Student: The target is the ferredoxin subunit of 3-phenylpropionate/cinnamic acid dioxygenase, with this sequence: MRYVVGAVSDLPPGSSTIVYPDKVKSGIGVFNVEGQFYALKNTCPHMGGPLCKGKVRGTSQAELPADRLPEMHWVRDGEIVACPWHHWEFEIKTGRTIFESKQKVRSYPVKVESPEELERLKAGVETVPVTIEGATVVLEV

The starting design is a 64-residue minibinder: QKIIIQIIEIIIIILKYQLKKVNEELPDDDDDPNDPEYIRRIEIMDKIYSLKYRLEDLWQELVQ

A model of the two together, with the target as the first chain:
Amino acid sequence: MRYVVGAVSDLPPGSSTIVYPDKVKSGIGVFNVEGQFYALKNTCPHMGGPLCKGKVRGTSQAELPADRLPEMHWVRDGEIVACPWHHWEFEIKTGRTIFESKQKVRSYPVKVESPEELERLKAGVETVPVTIEGATVVLEV
Amino acid sequence: QKIIIQIIEIIIIILKYQLKKVNEELPDDDDDPNDPEYIRRIEIMDKIYSLKYRLEDLWQELVQ
């Protein structure tokens, strides 16, 4: 099943949006990570929190050198989403947690399609989306 | 301060090791909420993220 998310121009790098296909009432978060699109179910596997309403961020990595003040490194910026309930962190690209926990959020395929591609997929129907100004983000549900 | 941050980071390292051991004994995507090892995995994850969140707060206070 295909679901039209919106124009690529409306979802710039580092941004995200939540869509609500009929089959997934909790919603699906669609994320632009450095020009590539990924989609995760808006349900944290921990306790069911609205994961995709969380912040898109990096993650902290602390270094504790013996001869100087502690250093905190912010790494993987834009690759991580943190659930707003209990701050569990998930890789946007894979839906997996950043540790060896094997916990995972369901991922959905995302494609970028031209207006011509959208029209061909609709089998010659003239009723194309009104906004055919550029490439369109299409989610596979 | 630095000592508290160091203690928290060491605890996180220990918890990550424990998580790795639990994961080696379970199949991927074990989701039986009554399985003691599934519950232990979730509890370890909760501890790690609670400490990580506190570590980030403490570090922000240190650098200000």

How does it sit on the target?

Tutor: Every structure and binding effect we discuss is a prediction, not a measurement. The binder uses two helices. On helix 1, Gln6 and Glu9 rest against target Leu64, Lys16 meets target Phe99, and Asp28 forms a salt bridge with target Lys102.

On helix 2, Ile42, Met45, Asp46 and Tyr49 gather around target Trp88. Farther along, binder Lys52 and Glu56 pair with the opposite charges of target Glu89 and Arg57, and binder Trp59 lies against target Met72.

Student: What happens in a trial changing the binder's glutamine 6 to lysine, aspartate 28 to tyrosine, tyrosine 49 to isoleucine and glutamate 56 to glutamine?

Tutor: It ranks far lower than the starting design, which remains the current lead. The variant cannot be placed reliably, so its contacts are unknown. It gives up the charges that pair with target Lys102 and Arg57, plus the ring lying against target His87, Trp88 and Phe99. Any of these losses might matter.

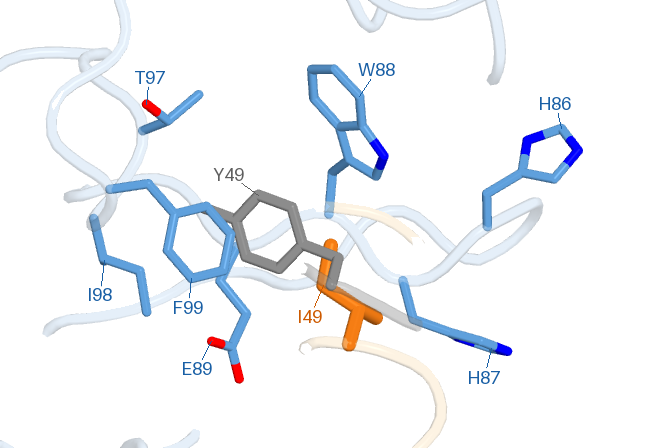
Tyrosine 49 to isoleucine, with the old side chain gray, the new one orange, and target residues including His87, Trp88 and Phe99 blue. Throughout, dashed lines are the polar contacts of just the one model drawn; the description keeps to bonds found in a majority of the models.

Student: And glutamine 6 to asparagine, leucine 19 to proline and tyrosine 49 to tryptophan?

Tutor: Predicted affinity is lower than the current lead's, again without a dependable binding geometry. Proline could disrupt helix 1 where Leu19 touches target Glu100, and tryptophan may be too bulky for the tyrosine's site, but the effects cannot be separated.

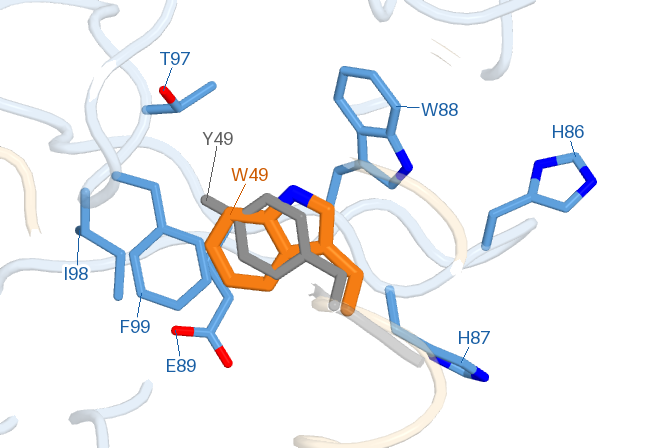
Tyrosine 49 to tryptophan, beside target His87, Trp88, Glu89 and Phe99.

Student: What about methionine 45 to isoleucine with glutamine 60 to arginine?

Tutor: This pair is predicted to bind more tightly and becomes the current lead. On helix 2, Ile45 keeps methionine's contact with target Trp88 but not Thr97, while position 60 has no consistent partner before or after. Binder Asp46 also loses its hydrogen bond to target His46. These contacts don't explain the gain.

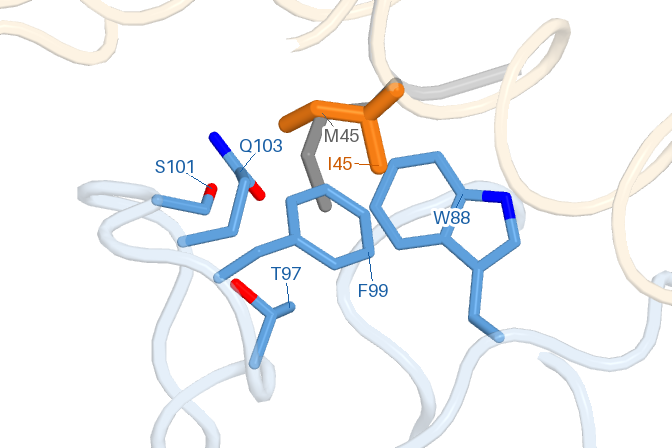
Methionine 45 to isoleucine, near target Trp88, Thr97 and Phe99.

Student: How do proline 27 to asparagine, tyrosine 53 to phenylalanine and glutamate 56 to glutamine fare?

Tutor: The variant ranks higher, and all three mutations carry forward. Binder Glu56 pairs with target Arg57 but sits near the like charge of target Glu89. Neutral Gln56 gives up that salt bridge and hydrogen-bonds to Glu89, plausibly a good trade. Binder Phe53 still meets target His87, and Asn27 loses proline's marginal contact with target Lys102. No single mutation can take the credit.

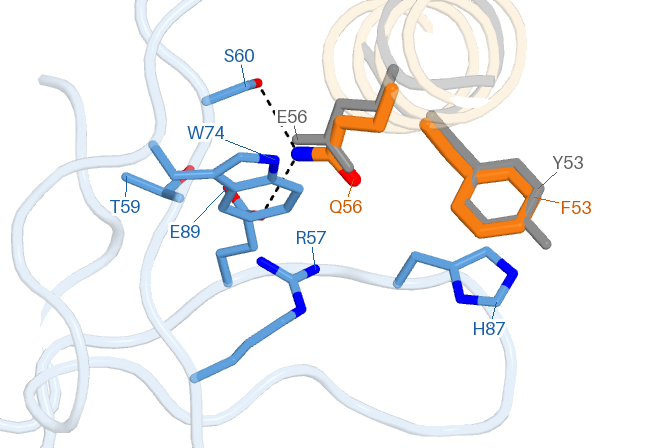
Glutamate 56 to glutamine and tyrosine 53 to phenylalanine, with target Arg57, Ser60, His87 and Glu89.

Student: What does lysine 16 to tryptophan do?

Tutor: It is predicted to weaken binding greatly. The ring keeps lysine's contact with target Phe99 and adds Ala62, while binder Glu9 moves from target Ala62 and Leu64 to Met72. Helix 1 may accommodate the bulk poorly in this sequence, though the contacts give no clear cause.

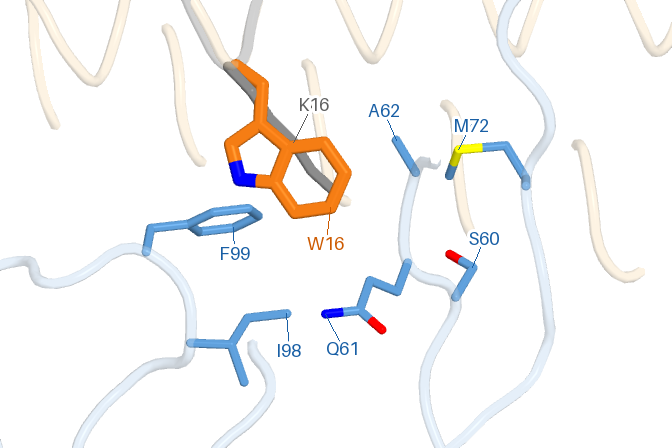
Lysine 16 to tryptophan near target Ala62 and Phe99, with the old binder overlaid on the new pose.

Student: And tyrosine 49 to glycine, lysine 52 to serine and phenylalanine 53 to serine?

Tutor: That is far inferior by the score, with no trustworthy placement. In the current lead, Tyr49 hydrogen-bonds to the backbone of target Glu89 and Ile98, Lys52 bonds to target Thr59 and Ser60, and Phe53 touches target His87. Such small replacements probably cannot reach these partners, and glycine also tends to destabilize helices.

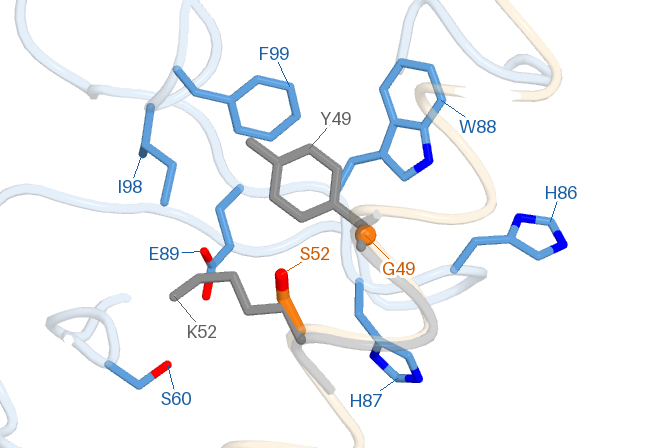
Tyrosine 49 to glycine and lysine 52 to serine, overlaid on the earlier design's pose near target Ser60, Trp88 and Glu89.

Student: What about glutamate 9 to arginine with glutamine 56 to arginine?

Tutor: Predicted affinity is much lower. Binder Arg9 still touches target Leu64 but leaves Ala62. Binder Arg56 loses glutamine's hydrogen bonds to target Ser60 and Glu89 and brings a positive charge near target Arg57. Repulsion and lost bonds are plausible causes, although Arg9 may contribute.

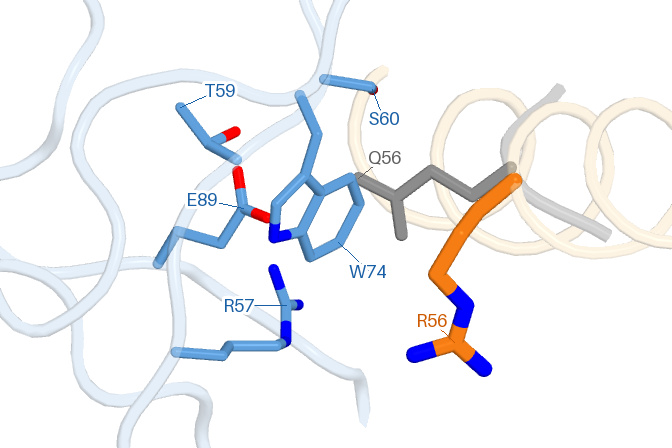
Glutamine 56 to arginine, among target Arg57, Ser60, Trp74 and Glu89.

Student: How does aspartate 46 to asparagine compare?

Tutor: It ranks far below the current lead. Asn46 keeps the hydrogen bond to target Trp88 but no longer rests against target His46. Since the two side chains are nearly the same size, this spot probably prefers aspartate's charge or its pair of acceptor oxygens.

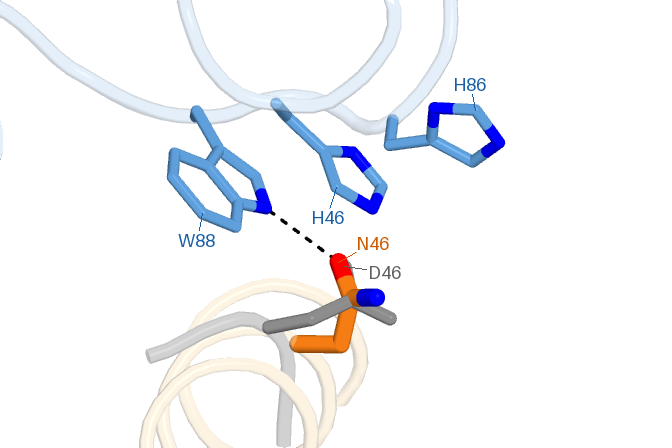
Aspartate 46 to asparagine, beside target His46, His86 and Trp88.

Student: And leucine 19 to phenylalanine with tyrosine 49 to isoleucine?

Tutor: This variant is predicted to bind much more weakly. Binder Leu19 sits against target Phe99 and Ser101, whereas Phe19 only grazes Glu100 and Ser101. Binder Ile49 still reaches target Trp88 and Phe99, but has no hydroxyl to bond with the target backbone. Both helices seem to lose something useful.

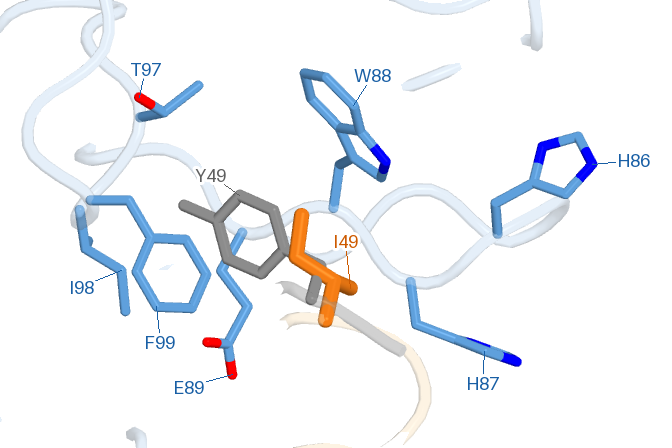
Tyrosine 49 to isoleucine, with target Trp88, Glu89, Ile98 and Phe99.

Student: What does lysine 2 to glutamate do?

Tutor: Predicted affinity is about the same, and the current lead stays. Lys2, at the start of helix 1, touches target Leu69, while Glu2 just brushes target Pro70. Tolerance of a charge reversal suggests that this position contributes little.

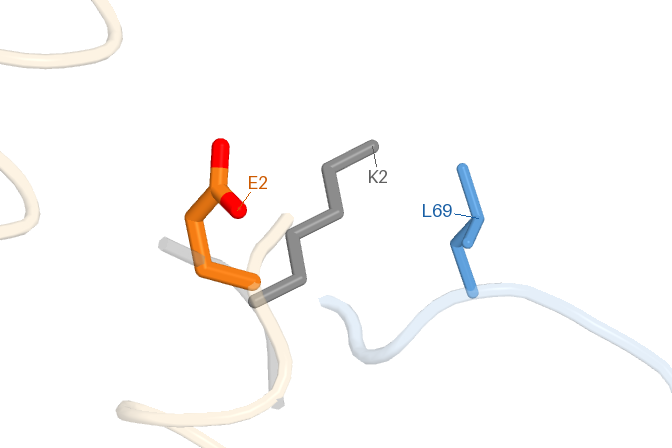
Lysine 2 to glutamate, shown with target Leu69.

Student: What about isoleucine 42 to tyrosine with phenylalanine 53 to leucine?

Tutor: They rank far lower, and the binder's position becomes uncertain. Binder Ile42 fits against target Trp88 and Gln103, where tyrosine might be crowded, and Leu53 removes the aromatic partner of target His87. Either could be responsible.

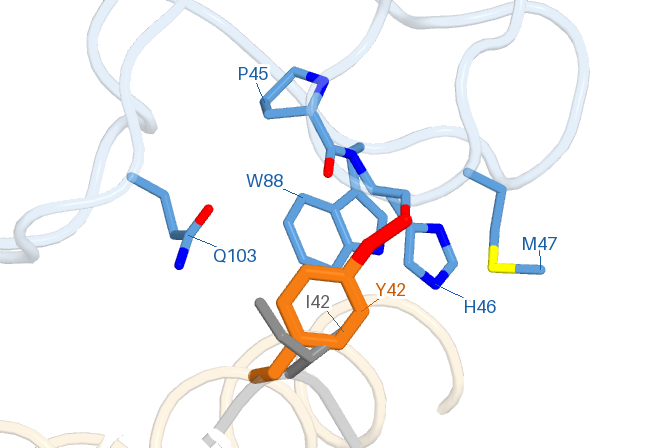
Isoleucine 42 to tyrosine, near target His46, Trp88 and Gln103.

Student: And tyrosine 49 to valine?

Tutor: That mutation alone is predicted to weaken binding greatly, leaving no reliable model of the complex. Valine is short, lacks a hydroxyl and is a modest helix former. It presumably cannot span target Trp88 and Phe99 or replace tyrosine's bonds to the target backbone.

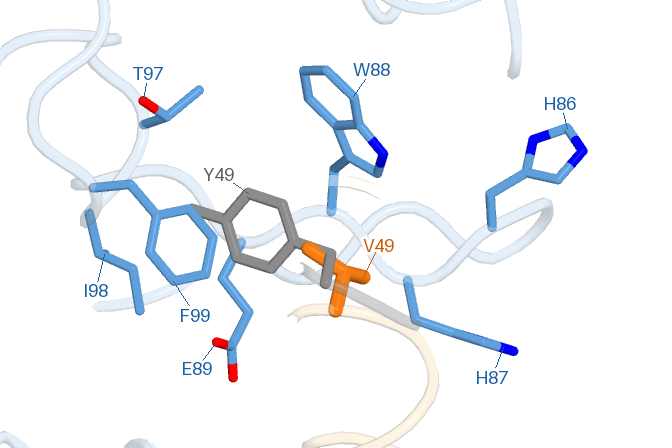
Tyrosine 49 to valine, beside target Trp88, Glu89, Ile98 and Phe99.

Student: How about isoleucine 12 to leucine, lysine 16 to tryptophan, asparagine 23 to glutamine and serine 50 to threonine?

Tutor: The set is superior by the score and becomes the current lead. The binder shifts, and previously unengaged positions find partners: Leu12 meets target Ser60 and Met72, and Thr50 meets target His87. Binder Trp16 spreads over target Gln61, Ala62 and Phe99, while position 23 trades target Lys102 for Thr97.

Tryptophan alone ranks far lower at position 16, so its effect seems to depend on the accompanying mutations, or else their gains outweigh its cost.

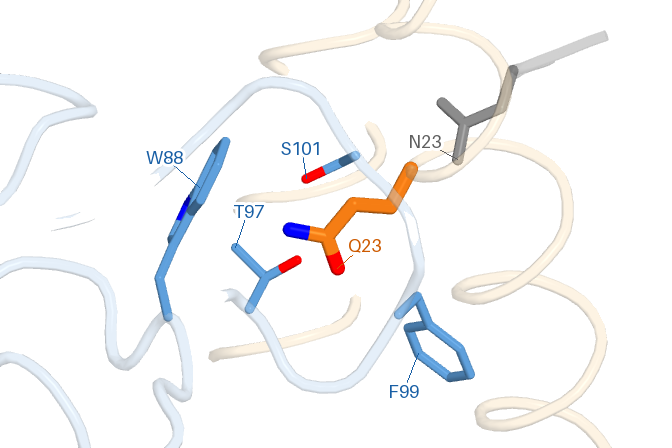
Asparagine 23 to glutamine near target Thr97, Phe99 and Ser101, with the old binder overlaid on the new pose.

Student: What happens with leucine 12 to phenylalanine and tyrosine 49 to glutamine?

Tutor: Predicted affinity is far lower. Binder Phe12 keeps target Met72 but loses Ser60. Binder Gln49 hydrogen-bonds to target Glu89 and the His87 backbone, yet loses contact with Trp88, and binder Trp16 leaves target Phe99. Polar bonds may be no substitute for the tyrosine ring, although Phe12 could share the blame.

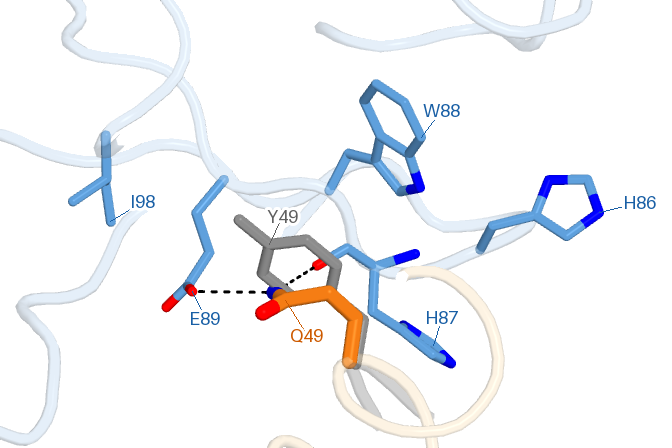
Tyrosine 49 to glutamine, with target His87, Trp88 and Glu89.

Student: And glutamine 56 to aspartate?

Tutor: It ranks about level, so glutamine stays. Asp56 bonds to target Ser60 and gains a salt bridge with target Arg57, but exchanges the hydrogen bond to target Glu89 for a like-charge encounter. Between these opposite charges, gain and cost may cancel.

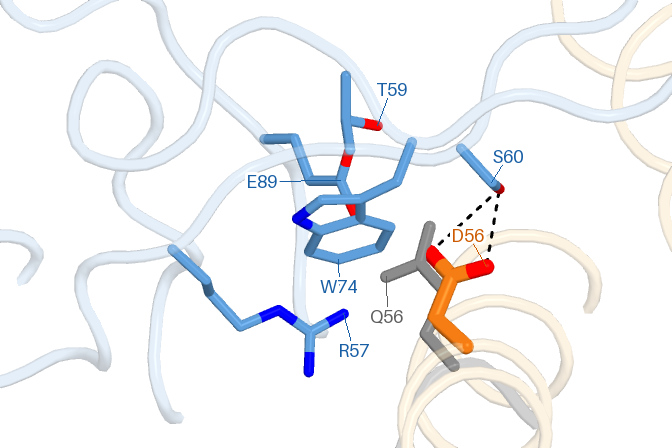
Glutamine 56 to aspartate, among target Arg57, Ser60, Trp74 and Glu89.

Student: What does leucine 19 to isoleucine do?

Tutor: The variant is predicted to bind much more weakly. Both side chains touch target Phe99, so the local contact doesn't explain it. Elsewhere, binder Tyr17 leaves target Ala62 and Pro70, and binder Lys52 loses its bond to target Thr59. Branching nearer the backbone may alter how helix 1 settles.

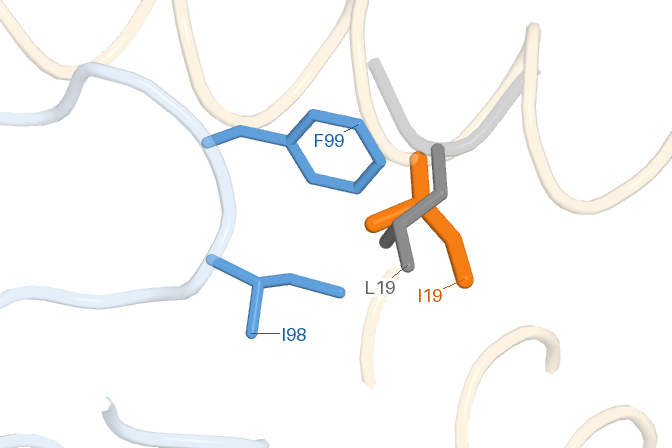
Leucine 19 to isoleucine, beside target Ile98 and Phe99.

Student: How about tryptophan 16 to lysine, leucine 26 to aspartate and isoleucine 45 to methionine?

Tutor: Together they are far inferior by the score. Binder Lys16 keeps target Phe99 but loses Gln61 and Ala62, and as the binder shifts, Leu12 leaves target Met72. Binder Asp26 gains a backbone hydrogen bond to target Lys102, and Met45 reaches beyond target Trp88 to Thr97 and Phe99, among others. Helix 1 may now depend on tryptophan, but this trial doesn't isolate that.

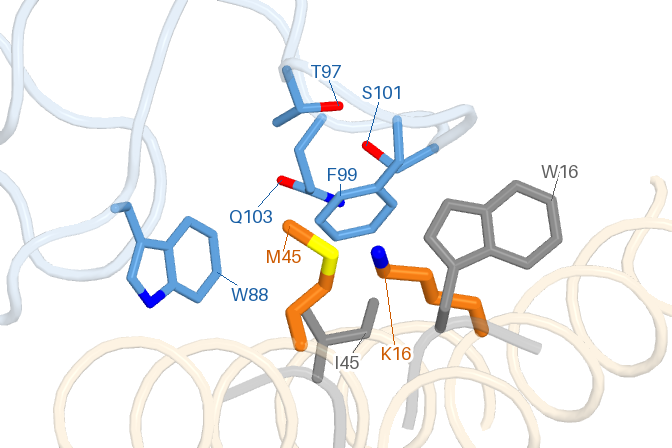
Isoleucine 45 to methionine and tryptophan 16 to lysine, with target Trp88, Thr97 and Phe99 and the old binder overlaid on the new pose.

Student: And leucine 19 to lysine, lysine 20 to leucine, tyrosine 38 to asparagine and threonine 50 to tyrosine?

Tutor: These are predicted to weaken binding sharply. Binder Lys19 still touches target Phe99, but Leu20 and Trp16 lose that contact. Binder Tyr50 loses threonine's contact with target His87, and Asn38 loses a faint one with target Gln103. Poorer coverage of the nonpolar Phe99 ring is one possible cause.

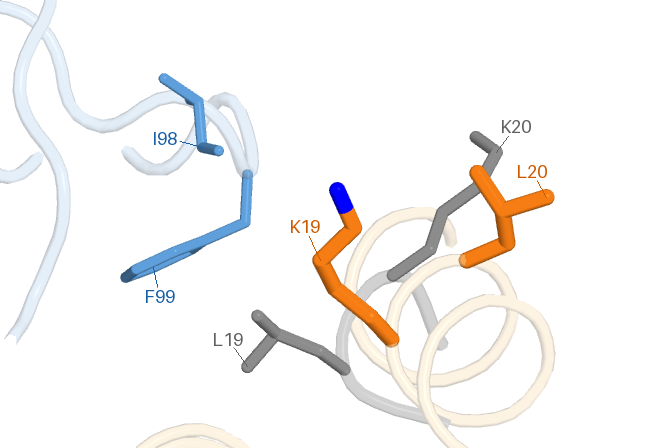
Leucine 19 to lysine and lysine 20 to leucine, near target Ile98 and Phe99.

Student: What about isoleucine 45 to methionine by itself?

Tutor: It is predicted to strengthen binding and is kept. Both side chains rest on target Trp88. Binder Gln23 gains a hydrogen bond to target Thr97 and binder Lys52 one to the target Ser60 backbone, while binder Asp57 loses a salt bridge with target Lys55. Flexible methionine may let this version of the interface settle better. The earlier gain with isoleucine comes alongside Arg60 and in a different sequence, so it doesn't establish a preference for isoleucine.

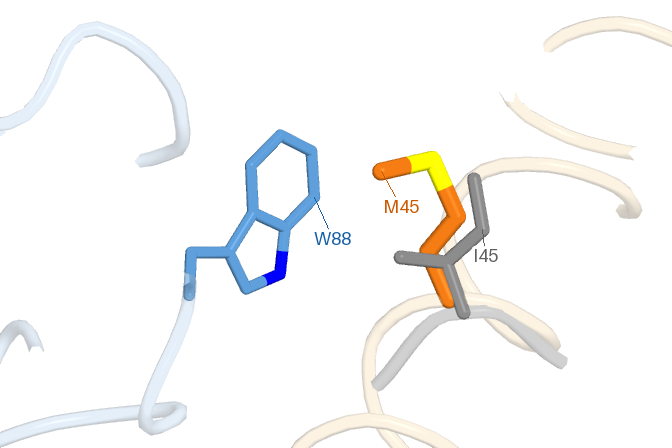
Isoleucine 45 to methionine, beside target Trp88.

Student: Which design is best overall?

Tutor: That one, which ranks far higher than the start: QKIIIQIIEIILIILWYQLKKVQEELNDDDDDPNDPEYIRRIEIMDKIYTLKFRLQDLWRELVQ

It carries Leu12, Trp16, Gln23, Asn27, Thr50, Phe53, Gln56 and Arg60, with the original Met45 restored.

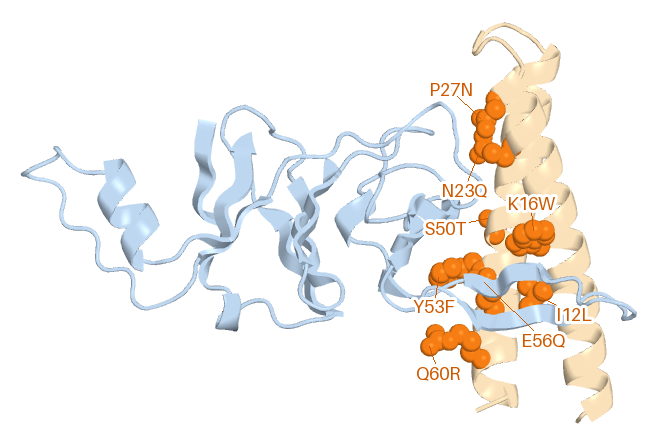
The final complex, with the target pale blue, the binder pale orange and side chains that differ from the start as orange spheres.

Student: So what does this target want from a binder?

Tutor: The predictions favor covering its aromatic His87, Trp88 and Phe99 while satisfying nearby polar groups. On helix 2, the clearest preferences are Tyr49, whose every tested replacement appears in a lower-ranked design, and Asp46, which bonds to target His46 and Trp88. Nonpolar Ile42 and Met45 lie against target Trp88, and Thr50 and Phe53 against target His87. Binder Lys52 and Gln56 serve target Ser60 and Glu89, with aspartate about equal at 56.

On helix 1, they favor Leu19 against target Phe99, and Trp16 in the company of Leu12, Gln23 and helix 2's Thr50.

They disfavor replacing Tyr49, asparagine at 46, isoleucine at 19 and introducing Trp16 alone. Arginine at 56, tyrosine at 42 and proline at 19 also look risky, though that evidence comes only from combined mutations.